Biochemist: What are the two sequences?

The target, a pyridoxamine 5'-phosphate oxidase family protein from Ferrimicrobium sp.: MDDSTSHWTKLAVELDEHRNFWLATVNLDNTPHVAPIWGVVLEDRFLFYTSRVSRKARNIIRQPHVGLHLESAENVLIVYGNATDEGLPQHHPDVLTALEQKYDQPGDHDYLPSSDTSYDVLFSLNPTSALGWRLDDFEGSQIRWARKGNR

The starting design, a 93-residue minibinder: GRRVSRAMILSAVLILAQPPIDNDDGDPFTEMLAQRRNPEAAARFKKLSPETRRKLREFARERIDAGLPVDEAAVRAFVERNLPDDPALRAGD

A model of the two together, with the target as the first chain:
């Protein structure tokens, strides 16, 4: 709950300021799969949802290593880690509430698991490292974070 | 058997068989694109129960992964064999 937690907390805040993310997962034949997702930060955890039968969900269940990144090459944050199956989104009402608060533009709620239970798996990202920068201030904005061994 | 709405079957085909290249199921972008491309089919598909939509997506994914078409005949056969009880699949529209 100290310096290492504070560092990730700042990265988590930045993640939550963006609506759309790209998620990289690993196919059965070890080729990459990349798909867009929505997700929310709650208590310093990045959580995202999808359909359990989707390619990304089946990939994660078989092989949990993922990469997550923002949309822009000019405002970069890339997070590497493992995704954990948290089960049905309906079993996490705090996450459903956080999603509804974040995705609050007209029509957004139609695409949330609180409105469509066919979005039936929730994953949490367990980050191992991250890299980021902004092109307009690359010297002052550089981020390089990694989880320390036993810490 | 029971009379299954052809309009509903064709809507499911439009939603399930023609995802944008590289899109994945189970995300809002696939749904939003489907709404833009075919709003009547998307609205009709949304009338199905979430359980029915999930089973249809699973079926479609399995066929796509096997290199098989997701066409009207395939969807109808699956629905008639596996999903007879969803009222939204039956006649009316």
């Amino acid at each position: 709950m100290d310096d290492s937690t504070s560092h990730w907390t700042k990265l988590a805040v930045e993640l939550d300021e963006h609506r759309n993310f790209w998620l990289a997962t690993v196919n059965l034949d070890n080729t990459p799969h990349v798909a867009p997702i929505w997700g929310v930060v709650l208590e310093d955890r990045f959580l995202f949802y999808t359909s359990r039968v989707s390619r990304k969900a089946r990939n994660i269940i078989r092989q949990p290593h993922v990469g997550l990144h923002l949309e822009s090459a000019e405002n970069v944050l890339i997070v590497y880690g493992n995704a954990t199956d948290e089960g049905l989104p309906q079993h996490h009402p705090d996450v459903l509430t956080a999603l509804e608060q974040k995705y609050d533009q007209p029509g957004d709620h139609d695409y949330l698991p609180s409105s469509d239970t066919s979005y039936d798996v929730l994953f949490s990202l367990n980050p191992t490292s991250a890299l980021g920068w902004r092109l307009d201030d690359f010297e002052g904005s550089q981020i390089r974070w990694a989880r320390k061994g036993n810490r | 058997g029971r009379r299954v709405s052809r309009a509903m079957i064709l809507s499911a085909v439009l939603i399930l068989a023609q995802p944008p290249i590289d899109n994945d199921d189970g995300d809002p972008f696939t749904e939003m694109l489907a709404q833009r491309r075919n709003p009547e089919a998307a609205a009709r598909f949304k009338k199905l129960s979430p359980e029915t939509r999930r089973k249809l997506r699973e079926f479609a994914r399995e066929r796509i992964d096997a290199g098989l078409p997701v066409d009207e005949a395939a969807v109808r056969a699956f629905v008639e064999r596996n999903l007879p009880d969803d009222p939204a699949l039956r006649a009316g529209d």

And where do they meet?

Structural biologist: One side of the target's site is basic, with Arg55, Lys56 and Arg58. Another is acidic, with Asp110, Asp116 and Asp120. There is also an aromatic surface of Trp38, Tyr49, Tyr111 and Tyr119. The binder approaches with an aspartate-rich loop and its second, third and fourth helices. All structures and binding outcomes here are computed, with nothing measured. Each design is compared with the template, the best one so far.

Biochemist: What happens with Asp24→Gln + Glu31→Gln in the binder?

Structural biologist: Asp24, in the loop, forms a salt bridge with the target's Lys56, hydrogen-bonds to the backbone of Arg55 and Lys56, and touches His33. Glu31, in helix 2, rests against the target's Tyr111. Predicted affinity is far lower, and no reliable bound arrangement emerges. Removing a charge that suits Lys56 is a plausible cause, but either mutation could be responsible.

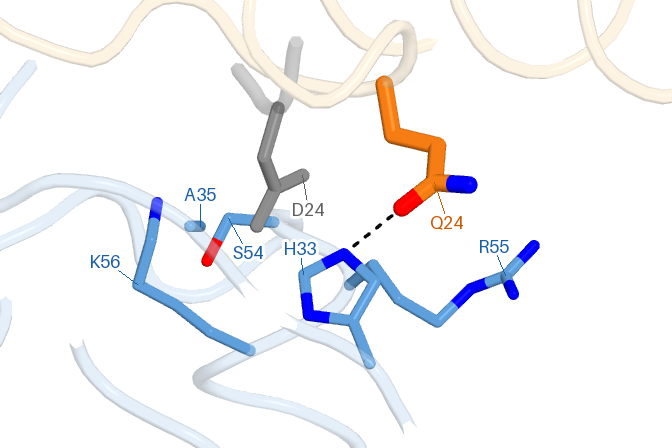
Asp24→Gln near the target's His33, Arg55 and Lys56, with the old side chain gray, the new one orange and target residues blue. These views use one predicted model apiece and draw its polar contacts as dashes; some don't hold up in repeat predictions, and the text doesn't count them.

Biochemist: And Glu31→Val alone?

Structural biologist: This replaces the glutamate lying against the target's Tyr111. It is expected to hurt badly, and the binder's placement becomes uncertain. Valine is short, nonpolar and poorly suited to helices, so the position may need glutamate's reach and charge together.

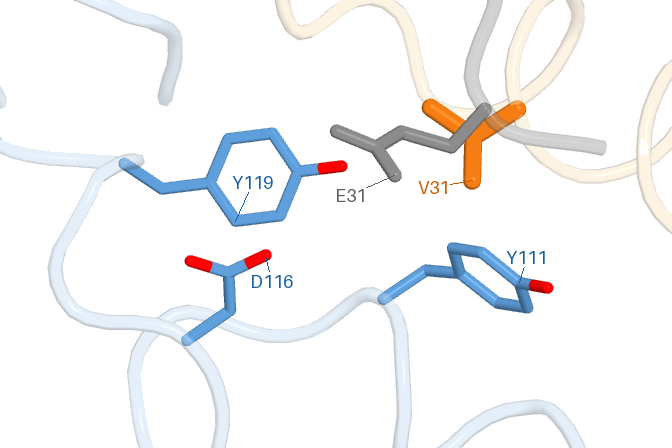
Glu31→Val with the target's Tyr111, Asp116 and Tyr119.

Biochemist: What about Phe29→His?

Structural biologist: Phe29, in helix 2, sits against the target's Asn20, Pro36, Ile37 and Trp38. Predicted affinity is higher, so this becomes the template. His29 stays against Trp38 and hydrogen-bonds to Asn20, while the binder's Asn23 gains hydrogen bonds to the target's His33 and Val34. A smaller ring with polar nitrogens seems to suit this partly polar patch.

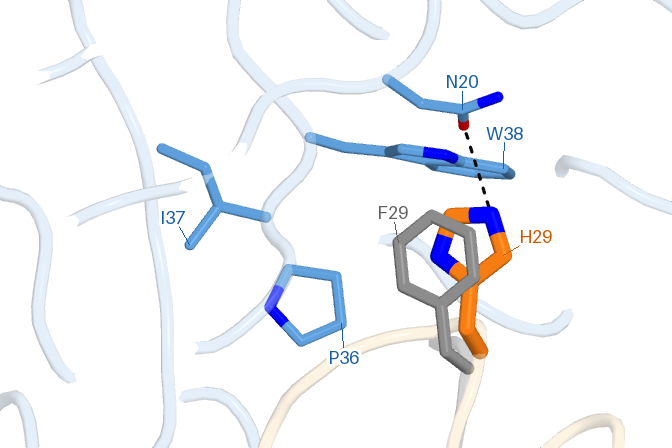
Phe29→His among the target's Asn20, Pro36, Ile37 and Trp38.

Biochemist: How does Asn23→Leu fare?

Structural biologist: In the template, this loop residue bonds through its backbone to the target's His33 and also bonds to the backbone of Val34. The mutation is expected to hurt. Leu23 finds no lasting partner, and the binder's Asp25 and Asp27 lose contacts too. Asparagine's amide may help position the loop.

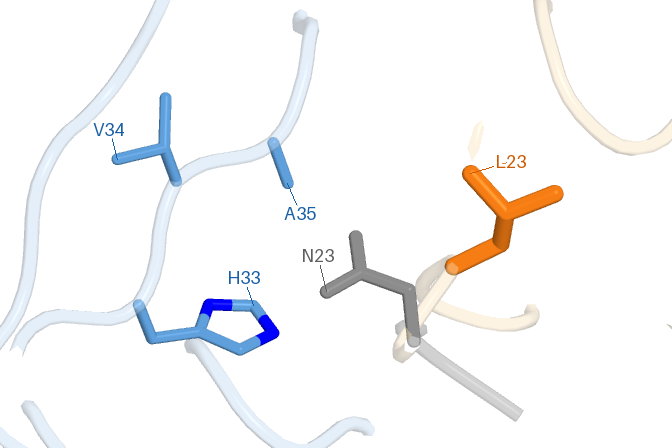
Asn23→Leu beside the target's His33, Val34 and Ala35.

Biochemist: Take Arg53→Lys + Arg61→Leu.

Structural biologist: Both are in helix 4. Arg53 pairs with the target's Asp116, while Arg61 sits near the like charge of Arg55. Predicted affinity comes out lower. Lys53 keeps the salt bridge and touches the target's Ser118, and Leu61 leans on Arg58, but the binder's Asn23 loses its hydrogen bonds. Relieving the repulsion is apparently not enough, and the two mutations can't be judged separately.

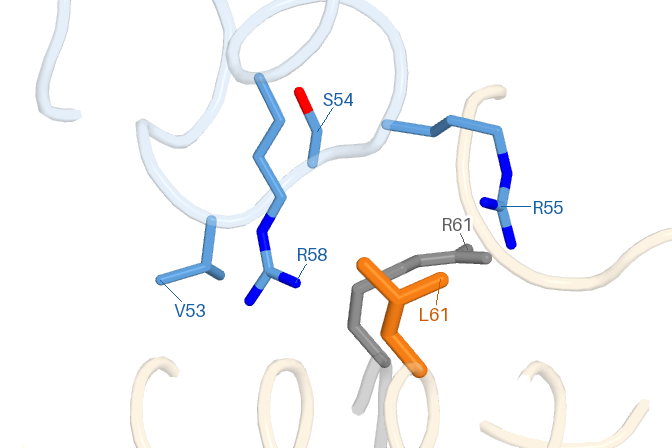
Arg61→Leu near the target's Val53, Arg55 and Arg58.

Biochemist: What does Asn23→Ile do?

Structural biologist: It replaces the asparagine bonded to the target's His33 and Val34, and it is expected to hurt. Like leucine, isoleucine fails to engage the target, and the same neighboring loop contacts disappear. Nonpolar bulk seems a poor substitute for the amide.

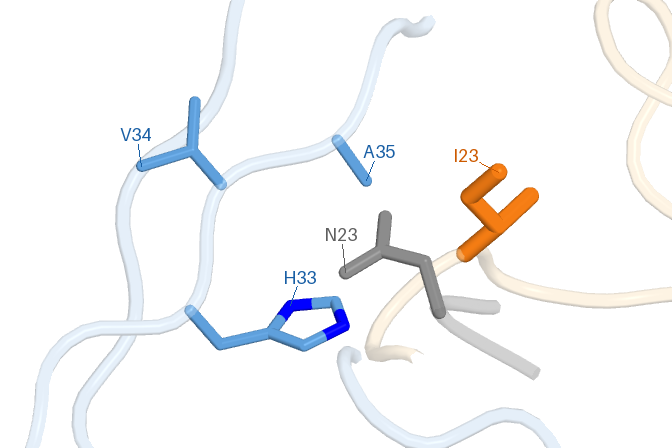
Asn23→Ile next to the target's His33, Val34 and Ala35.

Biochemist: And Asn23→Thr + Arg61→Lys?

Structural biologist: Asn23 has those same hydrogen bonds, and Arg61 lies near the target's Arg55. Here predicted affinity is much lower. Thr23 holds on to nothing, the loop again sheds contacts, and Lys61 retains the repulsion. Polarity alone may not replace asparagine's geometry, though Lys61 could share the blame.

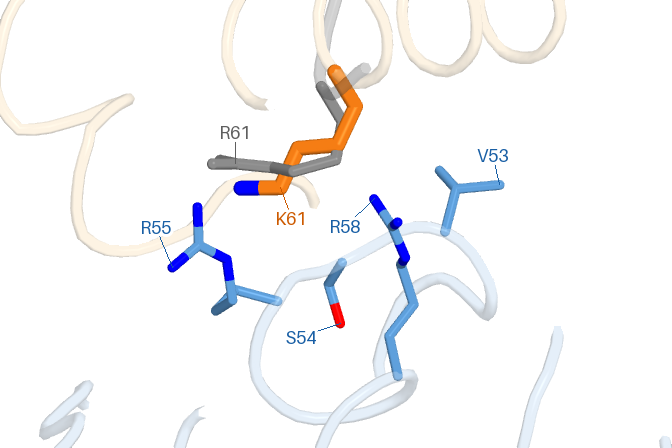
Arg61→Lys facing the target's Val53, Arg55 and Arg58.

Biochemist: What about Asp24→Trp + Asp27→Tyr + Arg53→Thr + Glu62→Asp?

Structural biologist: Asp24 grips the target's Arg55 backbone and Lys56, and Asp27 touches Pro36. Arg53 and Glu62 form salt bridges with the target's Asp116 and Arg58, respectively. The combination is expected to hurt severely, and it yields no trustworthy complex. Large rings may crowd the loop, and charges that complement the target are gone, but no single cause can be isolated.

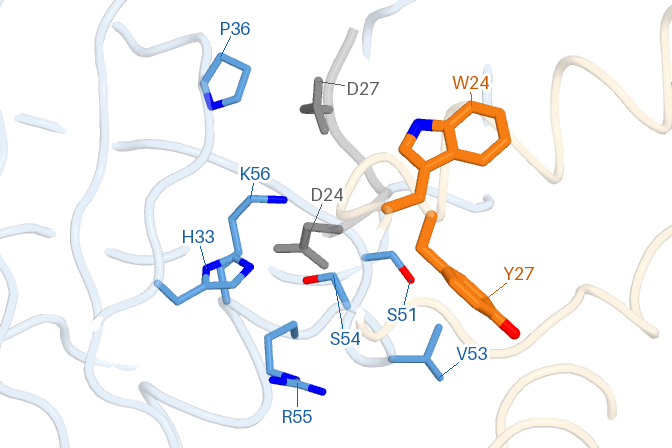
Asp24→Trp + Asp27→Tyr near the target's His33, Pro36, Arg55 and Lys56.

Biochemist: How about Asp27→Pro + Met32→Leu + Glu58→Pro + Asp65→Gln?

Structural biologist: Asp27 meets the target's Pro36, and Met32 lies against Trp38 and Tyr111. In helix 4, Glu58 touches the target's Val53 and Asp65 pairs with Arg55. Predicted affinity is far lower, with the binding mode unresolved. Proline within a helix breaks backbone hydrogen bonding, which makes Pro58 one suspect among several.

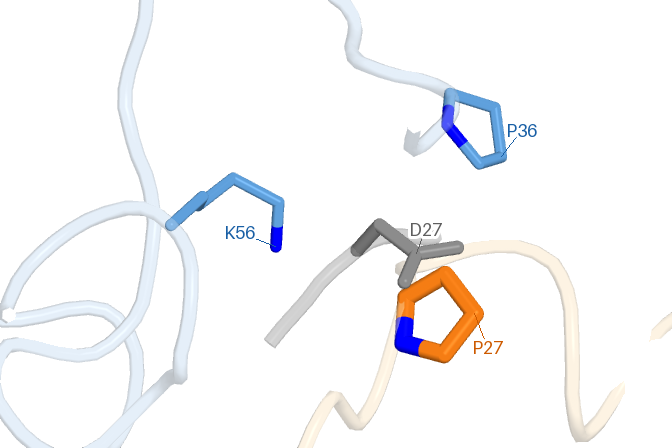
Asp27→Pro with the target's Pro36 and Lys56.

Biochemist: Consider Asp25→Asn + Lys46→His + Arg53→Asn + Arg61→Ala.

Structural biologist: Asp25's backbone bonds to the target's Lys56. Lys46, in helix 3, joins Arg53 in pairing with the target's Asp116, and Arg61 is near Arg55. This is expected to hurt greatly, and the binder has no dependable position. Stripping away the positive partners of Asp116 is a likely contributor.

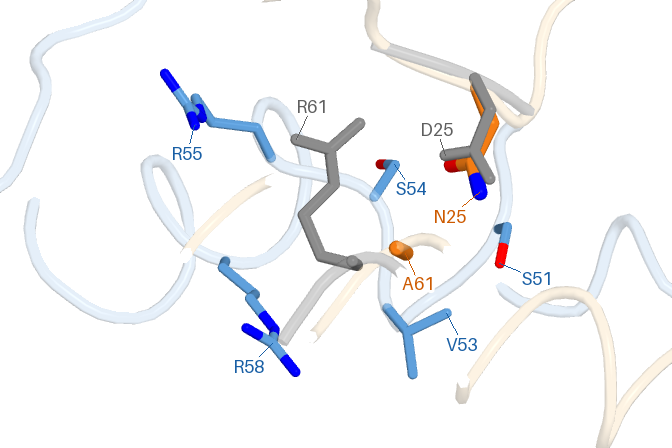
Asp25→Asn + Arg61→Ala around the target's Ser51, Val53, Arg55 and Arg58.

Biochemist: What comes of Asp25→Leu + Gln35→Lys + Pro50→Gly + Arg53→Lys?

Structural biologist: Asp25 has its backbone bond to the target's Lys56, Gln35 grazes Tyr111, Pro50 rests on Thr117, and Arg53 pairs with Asp116. Predicted affinity is higher, and all four mutations enter the template. Leu25 covers the target's Val53 and bonds through its backbone to Ser51. Lys53 keeps the salt bridge and touches Ser118, whereas Lys35 and Gly50 only brush the target. The binder's Asp27 also gains a hydrogen bond to the target's Thr50. Leucine against valine is an attractive explanation, but the gain belongs to the set.

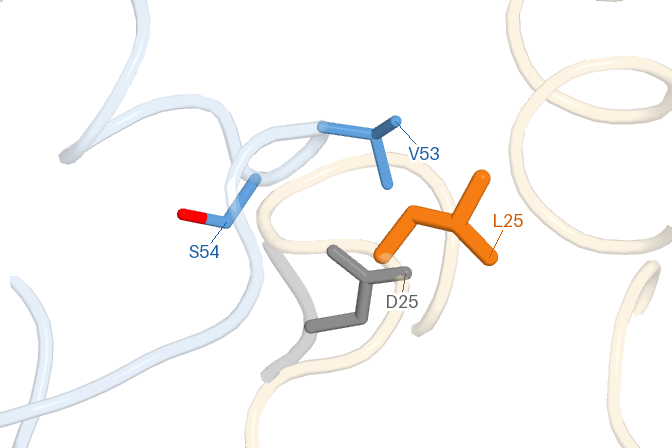
Asp25→Leu beside the target's Val53 and Ser54.

Biochemist: And Lys46→Tyr + Asp65→Tyr?

Structural biologist: Lys46 now pairs with the target's Asp116 and hydrogen-bonds to Tyr119 and the Asp110 backbone. Asp65 pairs with the target's Arg58. These mutations are expected to hurt a great deal, leaving no credible model of the complex. Tyrosine can replace neither charge, so the binder probably loses anchors on both sides of the site.

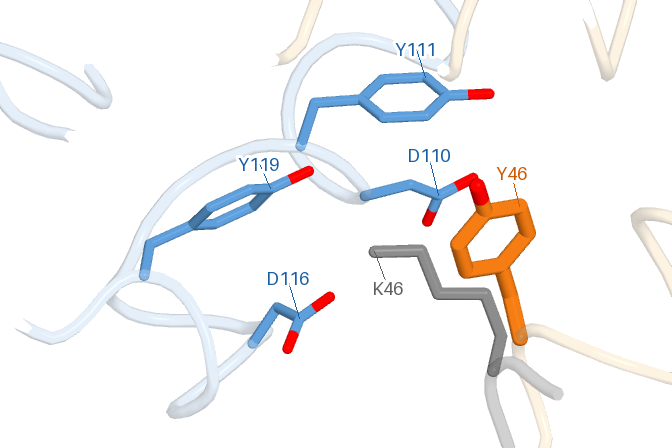
Lys46→Tyr among the target's Asp110, Tyr111, Asp116 and Tyr119.

Biochemist: What about Pro28→Tyr + Glu31→Asp + Lys46→Leu + Arg57→Met?

Structural biologist: Pro28 nestles against the target's Tyr49 and Tyr119. Glu31 touches Tyr111 and bonds to Tyr119, despite the nearby charge of Asp116. Lys46 has the network just described, and Arg57 touches the target's Val53 and bonds to Ser118. Predicted affinity is much lower. Tyr28 contacts Trp38 and Tyr111 instead, Asp31 keeps the Tyr119 bond, Leu46 scarcely reaches Asp116, and Met57 retains only Val53. Losing the lysine's network and displacing residue 28 may both matter.

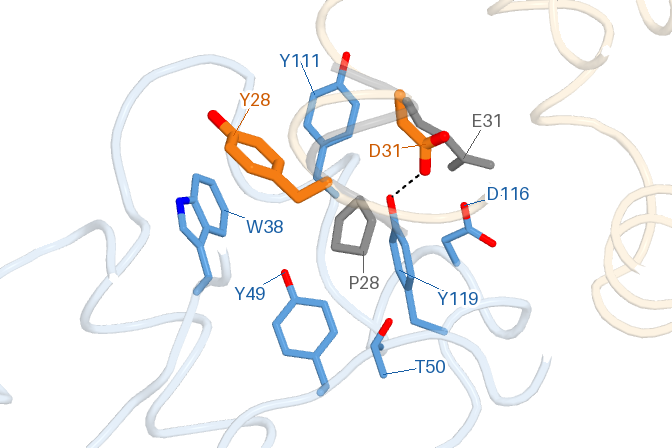
Pro28→Tyr + Glu31→Asp with the target's Trp38, Tyr49, Tyr111 and Tyr119.

Biochemist: How does Arg57→Tyr + Glu62→Asp compare?

Structural biologist: Arg57 lies against the target's Val53 and bonds to Ser118, while Glu62 has no persistent partner in this template. The pair is expected to help, and it becomes the template. Tyr57 stays on Val53, the binder's Lys53 takes over bonding to Ser118, and Asp62 remains unengaged. The binder's Arg61 also escapes its repulsion with the target's Arg58, although Asn23 lets go of His33. A ring may cover Val53 well, but the contacts don't establish which mutation matters.

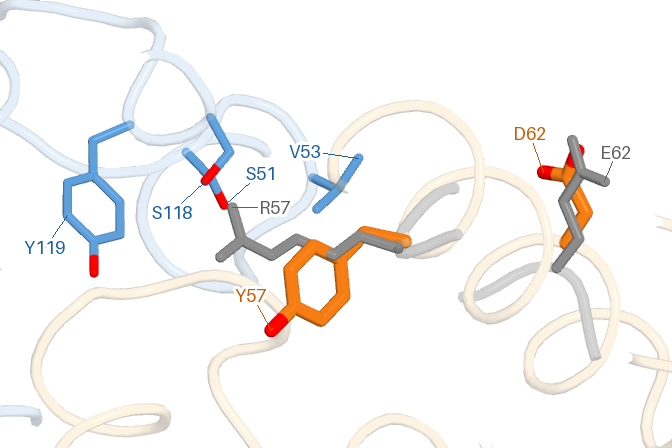
Arg57→Tyr + Glu62→Asp, shown with the target's Ser51, Val53, Ser118 and Tyr119.

Biochemist: And Met32→Trp + Gly50→Glu?

Structural biologist: Met32 lies against the target's Trp38 and Tyr111, and Gly50 skims Thr117 and Ser118. Predicted affinity is far lower. Trp32 touches the same rings and Glu50 bonds to Thr117, but the binder's His29 and Lys53 lose their hydrogen bonds to the target's Trp38 and Ser118. The larger ring may disturb the fit, or the new acid may sit poorly near the target's Asp116.

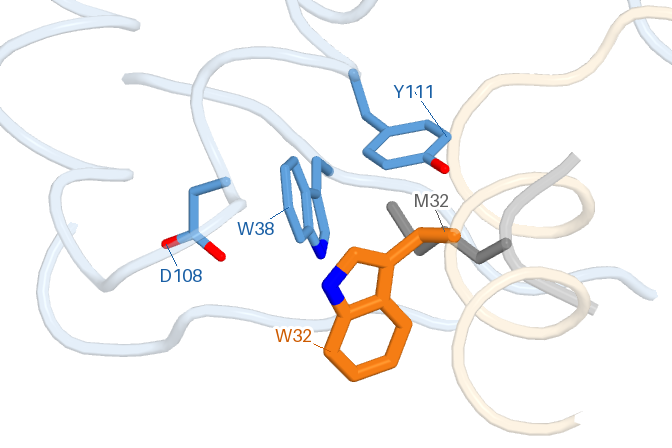
Met32→Trp near the target's Trp38, Asp108 and Tyr111.

Biochemist: Which design is best overall?

Structural biologist: The one carrying Asp25→Leu + Phe29→His + Gln35→Lys + Pro50→Gly + Arg53→Lys + Arg57→Tyr + Glu62→Asp. Its predicted affinity is far higher than the starting design's, and its interface is modelled with confidence.

Its sequence is: GRRVSRAMILSAVLILAQPPIDNDLGDPHTEMLAKRRNPEAAARFKKLSGETKRKLYEFARDRIDAGLPVDEAAVRAFVERNLPDDPALRAGD

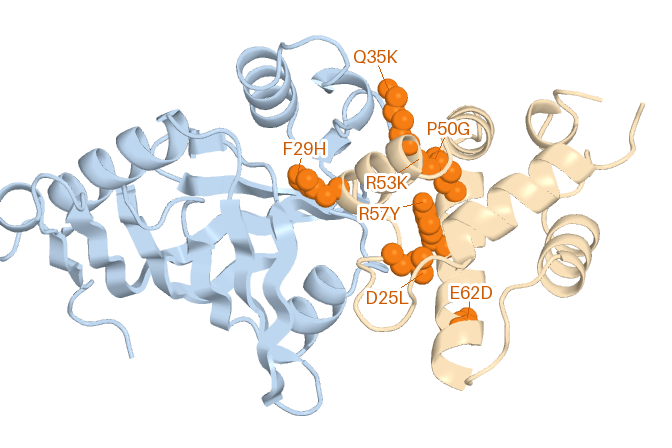
The whole final complex, with the target pale blue, the binder pale orange and side chains that differ from the start as orange spheres.

Biochemist: So what does this target want from a binder?

Structural biologist: The predictions favor matching charges on both sides. The binder's Asp24 and Asp27 pair with the target's Lys56, and Asp65 with Arg58, while Lys46 and Lys53 meet Asp116. Against the aromatic surface they favor compact Pro28, a small polar ring at 29, glutamate at 31 and flexible Met32. Beside the target's Val53, they favor leucine at 25 and tyrosine at 57. Asparagine is preferred at 23, though it no longer holds the target directly in the best design.

They argue against removing those salt bridges, putting large rings at 24, 27, 28, 32, 46 or 65, and placing proline inside helix 4. Only the preferences at 23, 29 and 31 rest on single mutations; the others are inferred from combinations.